Mutating a minibinder against a bacterial tetratricopeptide repeat protein

Our target is a bacterial tetratricopeptide repeat protein.

Target sequence: MSTETHTNASEEPVQASVSLGVADLLKEGDGLAREKKWSEALERYRAAVAFEPANAHIHFLIGSCHFKLNEGPQAREALFRAVSLDPANEKIRTWIYRITGMYPGGQVPEA

Starting binder sequence: SDELYQKILHFALDAFFDLGFENEDSDKMFKLFNKVMDAIPEGASEEEIEKLFEELKEFVEKAKEEMEKAAQ

In silico complex, binder last:
Amino acid sequence: MSTETHTNASEEPVQASVSLGVADLLKEGDGLAREKKWSEALERYRAAVAFEPANAHIHFLIGSCHFKLNEGPQAREALFRAVSLDPANEKIRTWIYRITGMYPGGQVPEA
Amino acid sequence: SDELYQKILHFALDAFFDLGFENEDSDKMFKLFNKVMDAIPEGASEEEIEKLFEELKEFVEKAKEEMEKAAQ
Repeated sequence: MSTETHTNASEEPVQASVSLGVADLLKEGDGLAREKKWSEALERYRAAVAFEPANAHIHFLIGSCHFKLNEGPQAREALFRAVSLDPANEKIRTWIYRITGMYPGGQVPEA
Repeated sequence: SDELYQKILHFALDAFFDLGFENEDSDKMFKLFNKVMDAIPEGASEEEIEKLFEELKEFVEKAKEEMEKAAQ
């Protein structure tokens, strides 16, 4: 029954997931993350990024969830994707530097 | 040390999710977090770093209390 691998989503969640916009998915994910339900938040953020694959903020949220789940390689991959999509975002760059121990540009950026 | 660095990092990231990424309190928390983290390579004493970390924790606690009051 591999077609049911959306964690046995045979109940009504399919309709809700399909009809939700990116903003609603992010709001749901943020709420779940505040409850420290990182895996569930990650599911919402992944659904959101499928609609906006170039949205750096969503990739940052995905990487942050992986980091909280102690999934280092997946966290780094998502965080570096976020900085590559929005290299001017000082907040994202600084968070990634703190999490990974390296600045994505290789040098401390000028203010 | 590395343990203190990781402790502060995890605390700040938890707080960032609690406060929300795009608001004034989150931005202020982020500035305090960076002040604490920058003190480490600058050679600040463990006492000084712990003082700064306490300031960060107090800010976050107050910000979360304000959020809960607004929700009542």

Nothing here has been tested at the bench, so all structures and all effects on binding are computed predictions.

1. We begin with D25Y, in the binder's second helix, and the mutant is superior by the score to the starting design. Neither aspartate nor tyrosine makes steady contact with the target here. Elsewhere, the binder's His10 gains a backbone hydrogen bond to target Lys68, and its Phe16 stops touching target Lys91. These small, indirect shifts don't really explain the gain. This mutant becomes our reference, the design we build on and compare against.

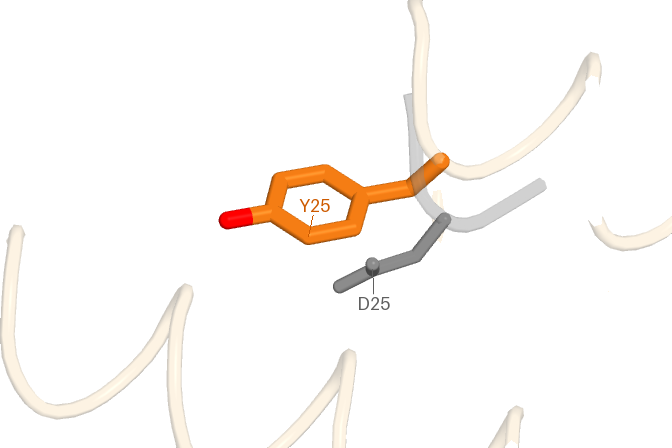
The binder's D25Y site, with the old side chain in gray and the new in orange; target residues, blue in these close-ups, are too distant to appear. In every panel, a dashed line is a polar contact in that particular model; only those that persist from model to model count as bonds in the text.

2. A12W, in the first helix, is far inferior by the score. The binder's Ala12 rests against target Trp95, and with tryptophan in its place the model finds no convincing arrangement of the complex. Probably a methyl group fits here and a double ring does not. We keep the alanine.

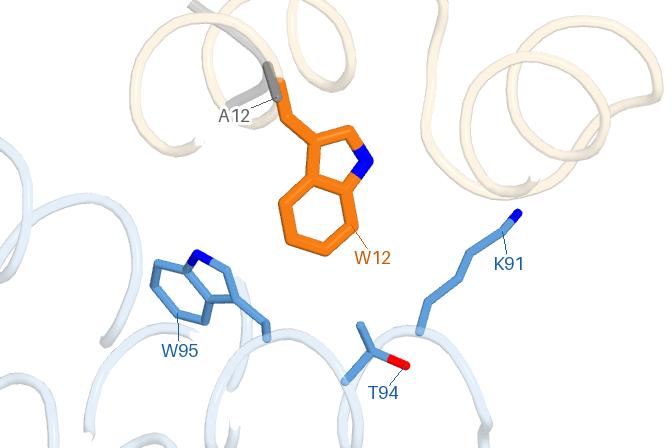
A12W with target Lys91, Thr94 and Trp95.

3. Two residues along, D14W also falls far below the reference. The binder's Asp14 forms salt bridges with two target lysines, Lys36 and Lys68, and the mutant cannot be placed reliably on the target. Tryptophan removes the negative charge and adds bulk, and either could be responsible. Asp14 stays.

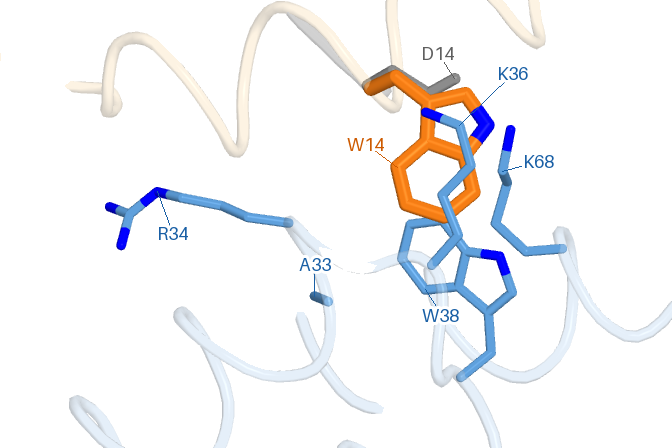
D14W laid onto the reference pose, with target Ala33, Arg34, Lys36, Trp38 and Lys68.

4. Back in the second helix, F30R gives a markedly inferior mutant. The binder's Phe30 lies against target Lys91 and Thr94, whereas with arginine the docking becomes uncertain. A phenyl ring can cover the carbon portions of those side chains, while arginine would bring a positive charge close to a lysine, a plausible source of trouble. The reference is unchanged.

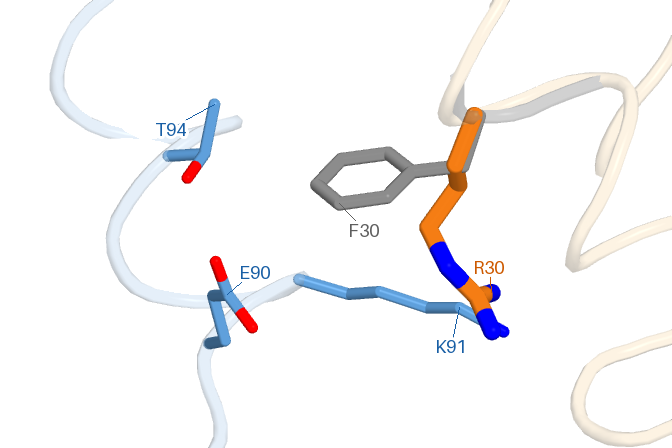
F30R superimposed on the reference pose, near target Glu90, Lys91 and Thr94.

5. Farther along that helix we have P41E, and the score rates it far superior. The binder's Pro41 has no lasting contact with the target. Glutamate lies against target Tyr97, hydrogen bonds to it, and forms a salt bridge with target Arg98. The likely explanation is that an idle position now offers both the reach and the charge to engage this pair. We take this mutant, carrying D25Y and P41E, as the new reference.

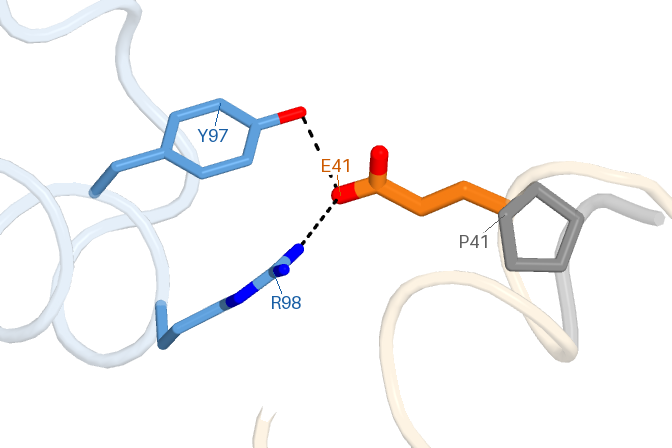
P41E beside target Tyr97 and Arg98.

6. What if that side chain is one carbon shorter? E41D is inferior by the score. The binder's Asp41 keeps the salt bridge to target Arg98, but loses both the hydrogen bond and the packing with Tyr97. Since the charge is the same, the comparison suggests that reaching the tyrosine is part of what glutamate contributes. We stay with Glu41.

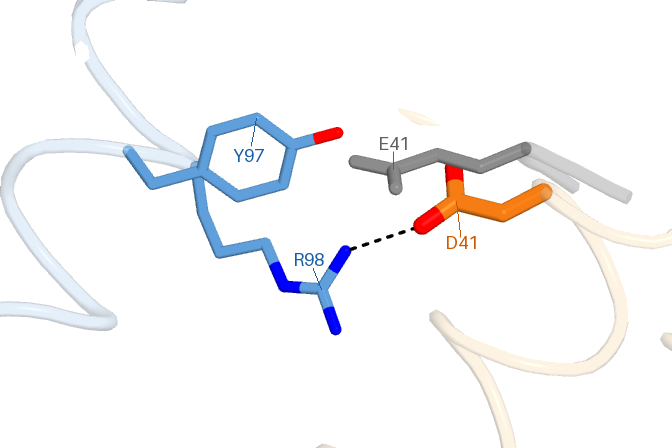
E41D with target Tyr97 and Arg98.

7. With F17L, in the first helix, we get a greatly inferior result. The binder's Phe17 nestles among target Ala33, Trp38, Leu61 and Ser64, and makes a backbone hydrogen bond with Arg34. The leucine mutant has no dependable predicted binding mode. Leucine is hydrophobic too, so this pocket seems to ask for something more, presumably the size and flat face of an aromatic ring. The mutation is dropped.

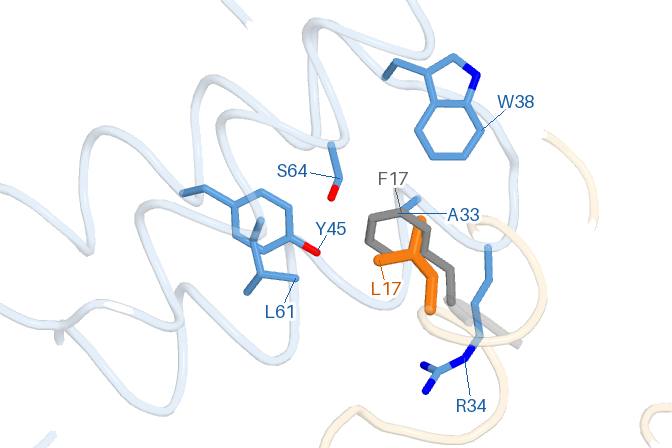
F17L among target Ala33, Arg34, Trp38, Tyr45, Leu61 and Ser64.

8. The opposite exchange, L9F, is likewise far inferior by the score. The binder's Leu9 sits against target Phe67, Arg98 and Ile99. Phenylalanine keeps these neighbors and adds Trp95 and Met102, and the binder's Tyr5 and Gln6 now touch Met102 as well. However, binder Glu41 loses its hydrogen bond and packing with target Tyr97. Perhaps the larger ring shifts the binder enough to spoil that interaction. More contacts need not make a better design, and we keep Leu9.

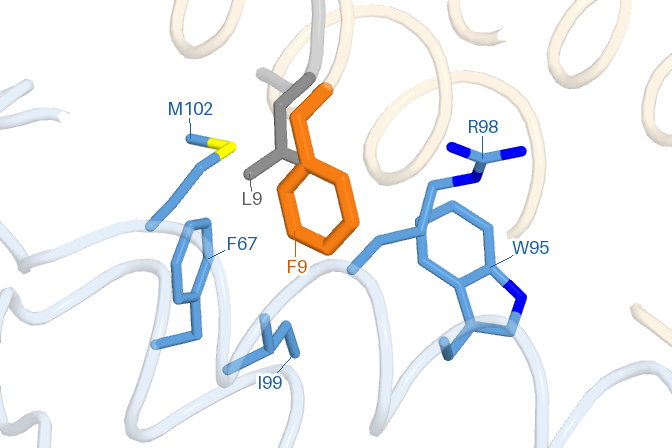
L9F with target Phe67, Trp95, Arg98, Ile99 and Met102.

9. We return to position 12 with A12I, and this mutant is far inferior too. Where the binder's alanine meets target Trp95, isoleucine leaves the model unsure how the proteins fit together. It is much smaller than tryptophan, though branched close to the backbone. Together, the two mutants suggest very little spare room against Trp95, so Ala12 remains.

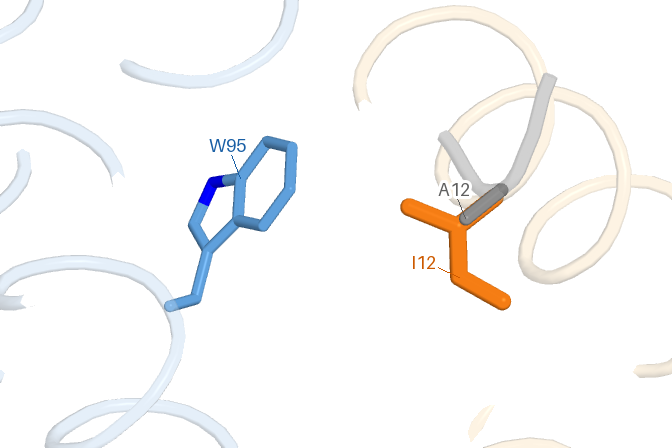
A12I next to target Trp95.

10. F30H comes out heavily inferior by the score. In the current reference, the binder's Phe30 contacts target Lys91, Thr94 and Trp95, and histidine holds on to Lys91 alone. A smaller, more polar ring apparently cannot cover the same surface. Taken with the arginine mutant, this argues for a large nonpolar side chain, and we retain Phe30.

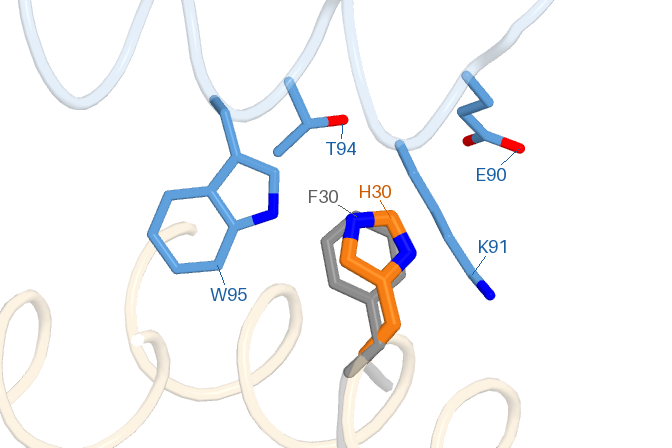
F30H with target Glu90, Lys91, Thr94 and Trp95.

11. Next is F16E, in the first helix, and by the score it is superior. The binder's Phe16 leans on target Phe60 and Trp95. Glutamate gives up Phe60 but still lies against Trp95, adding a hydrogen bond to it and a salt bridge to target Lys91. The binder's Ser26 also gains a hydrogen bond to Lys91. A carboxylate can pair with both the lysine's charge and the tryptophan's ring NH, which seems to outweigh the lost aromatic contact. F16E joins D25Y and P41E in the reference.

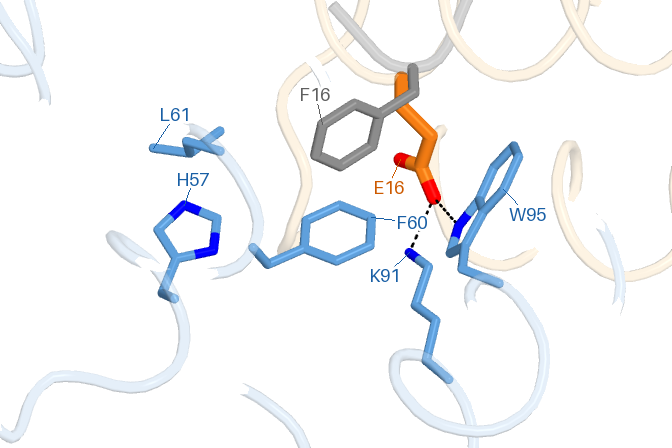
F16E among target His57, Phe60, Leu61, Lys91 and Trp95.

12. In the loop following the first helix, F21M proves inferior. The binder's Phe21 touches target His57, Phe60 and Leu61, and makes a backbone hydrogen bond with Lys91. Methionine keeps the three packing partners, but the hydrogen bond disappears. A rigid ring may hold the loop in position better than a flexible chain does. We leave Phe21 in place.

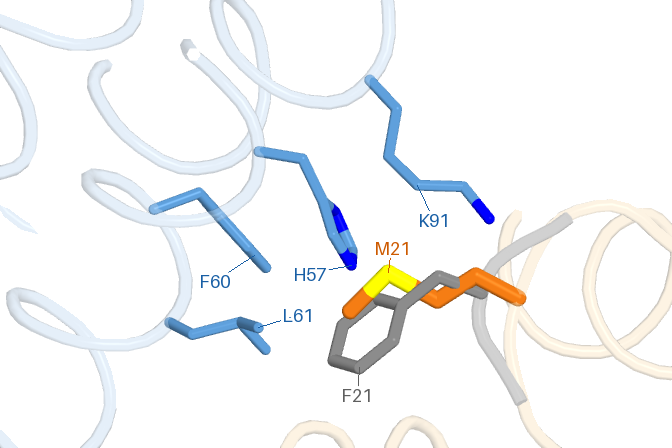
F21M with target His57, Phe60, Leu61 and Lys91.

13. The score also marks L9D as inferior to the reference. The binder's Leu9 here contacts target Phe67, Trp95, Arg98 and Ile99, while aspartate touches only Arg98, forming a salt bridge. Other contacts go too: binder His10 no longer packs against Lys68, Phe30 leaves Trp95, and Asn34 loses its hydrogen bond to Arg98. The new charge pair apparently cannot repay these losses. With phenylalanine also inferior, a medium-sized hydrophobic residue looks best suited, and Leu9 stays.

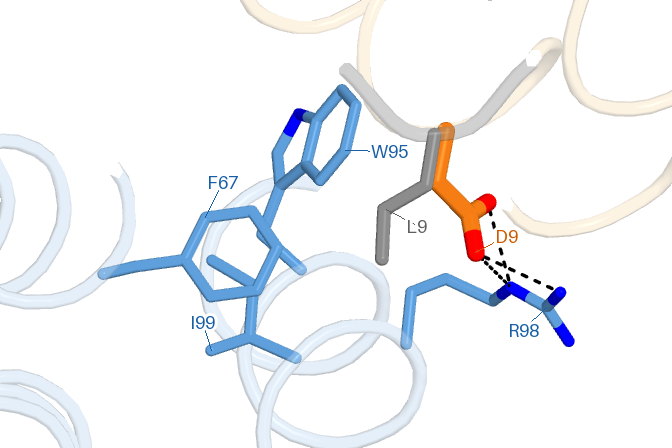
L9D near target Phe67, Trp95, Arg98 and Ile99.

14. N23S, in the binder's loop, leaves the score essentially level. Neither asparagine nor serine engages the target consistently, so exchanging one small polar residue for another has little to disturb. The reference keeps Asn23.

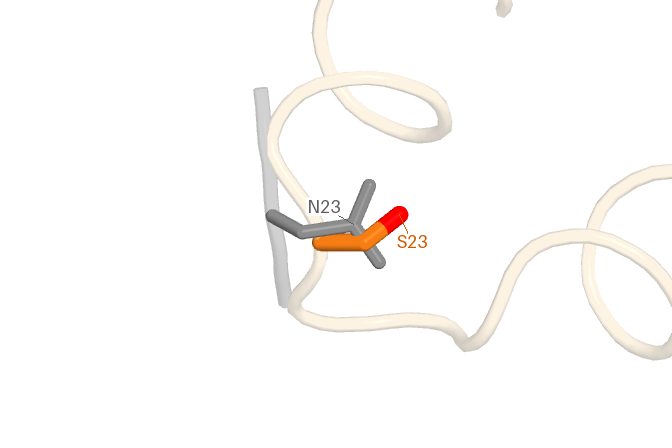
N23S, with no target residue near enough to be drawn.

15. Near the start of the first helix, Y5D is roughly equal to the reference. The binder's Tyr5 hydrogen bonds to the backbone of target Arg98, and aspartate makes no stable contact at all. That bond therefore seems to contribute little, and simply placing an acid near an arginine does not guarantee a salt bridge. We do not adopt the mutation.

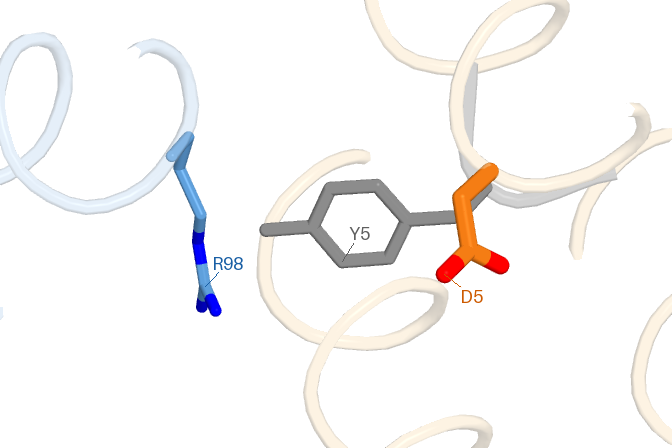
Y5D and target Arg98.

16. For D18N, at the other end of that helix, the score is about unchanged. The binder's Asp18 only grazes target Arg34, and asparagine settles against it somewhat more. The negative charge looks dispensable here, which fits the absence of a salt bridge. Asp18 is retained.

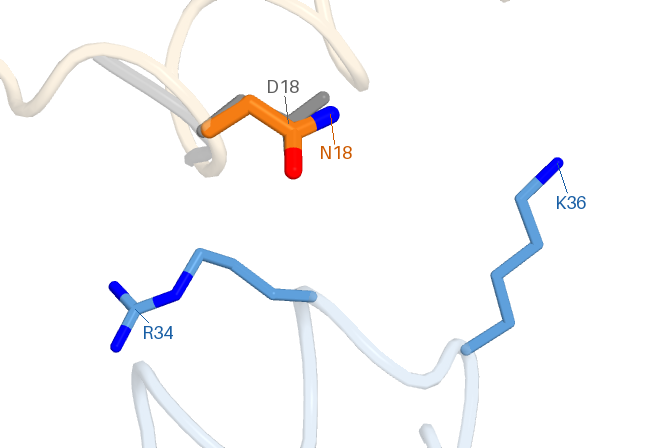
D18N with target Arg34 and Lys36.

17. F17Y is on a par with the reference. The binder's Phe17 now contacts target Tyr45 along with Ala33, Trp38, Leu61 and Ser64. Tyrosine loses Tyr45 and trades packing against Ser64 for a hydrogen bond, while keeping the other neighbors and the backbone hydrogen bond with Arg34. Binder Tyr5 also comes to rest on target Arg98. Set beside the leucine mutant, this supports the idea that the aromatic ring is what matters. The reference keeps Phe17.

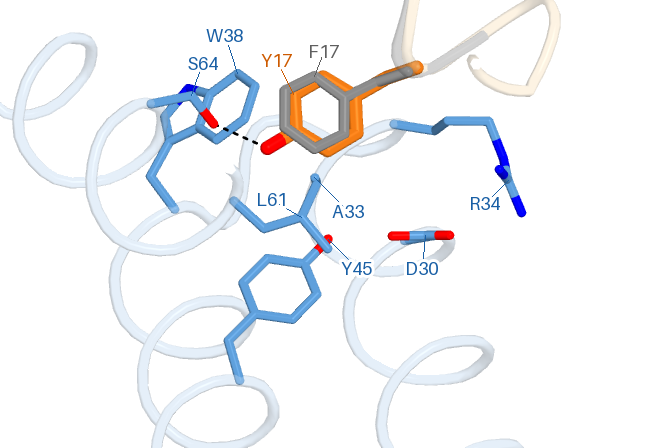
F17Y among target Asp30, Ala33, Arg34, Trp38, Tyr45, Leu61 and Ser64.

Our best design, then, carries F16E, D25Y and P41E. It is far superior by the score to the starting binder, and its interface is predicted with confidence.

Final binder sequence: SDELYQKILHFALDAEFDLGFENEYSDKMFKLFNKVMDAIEEGASEEEIEKLFEELKEFVEKAKEEMEKAAQ

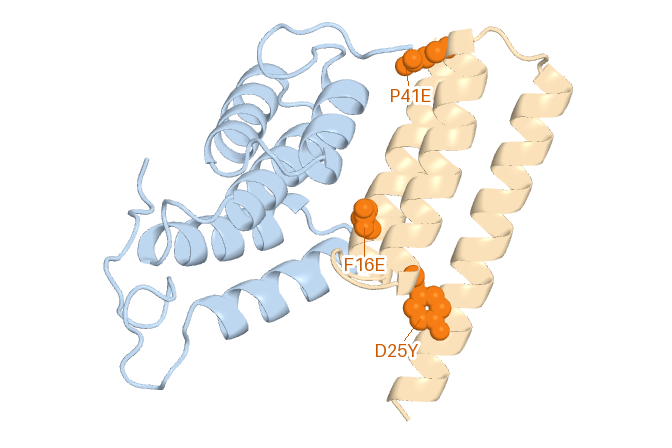
The whole final complex, with the target in pale blue, the binder in pale orange and the mutated side chains as orange spheres.

So what does this target want? The predictions favor a closely fitted hydrophobic core: an aromatic ring at binder position 17 for the pocket around target Trp38 and Leu61, phenylalanine at 21 and 30, leucine at 9, and a small alanine at 12 against target Trp95. Binder Leu13, Phe33 and Met37 also pack into the modelled interface, though they were never varied.

Around that core, the predictions favor acids that reach the target's basic residues: Asp14 for Lys36 and Lys68, Glu16 for Lys91 and the neighboring Trp95, and Glu41, long enough to engage both Arg98 and Tyr97. Binder Asp27 and Asp38 add salt bridges whose value is untested. Tyr25 helps for unclear reasons, and positions 5, 18 and 23 tolerate the mutations tried. The things to avoid, on these predictions, are extra bulk at 9 or 12, polar replacements at 9 or 30, losing the ring at 17 or 21, trading Asp14 for a large neutral residue, and shortening Glu41.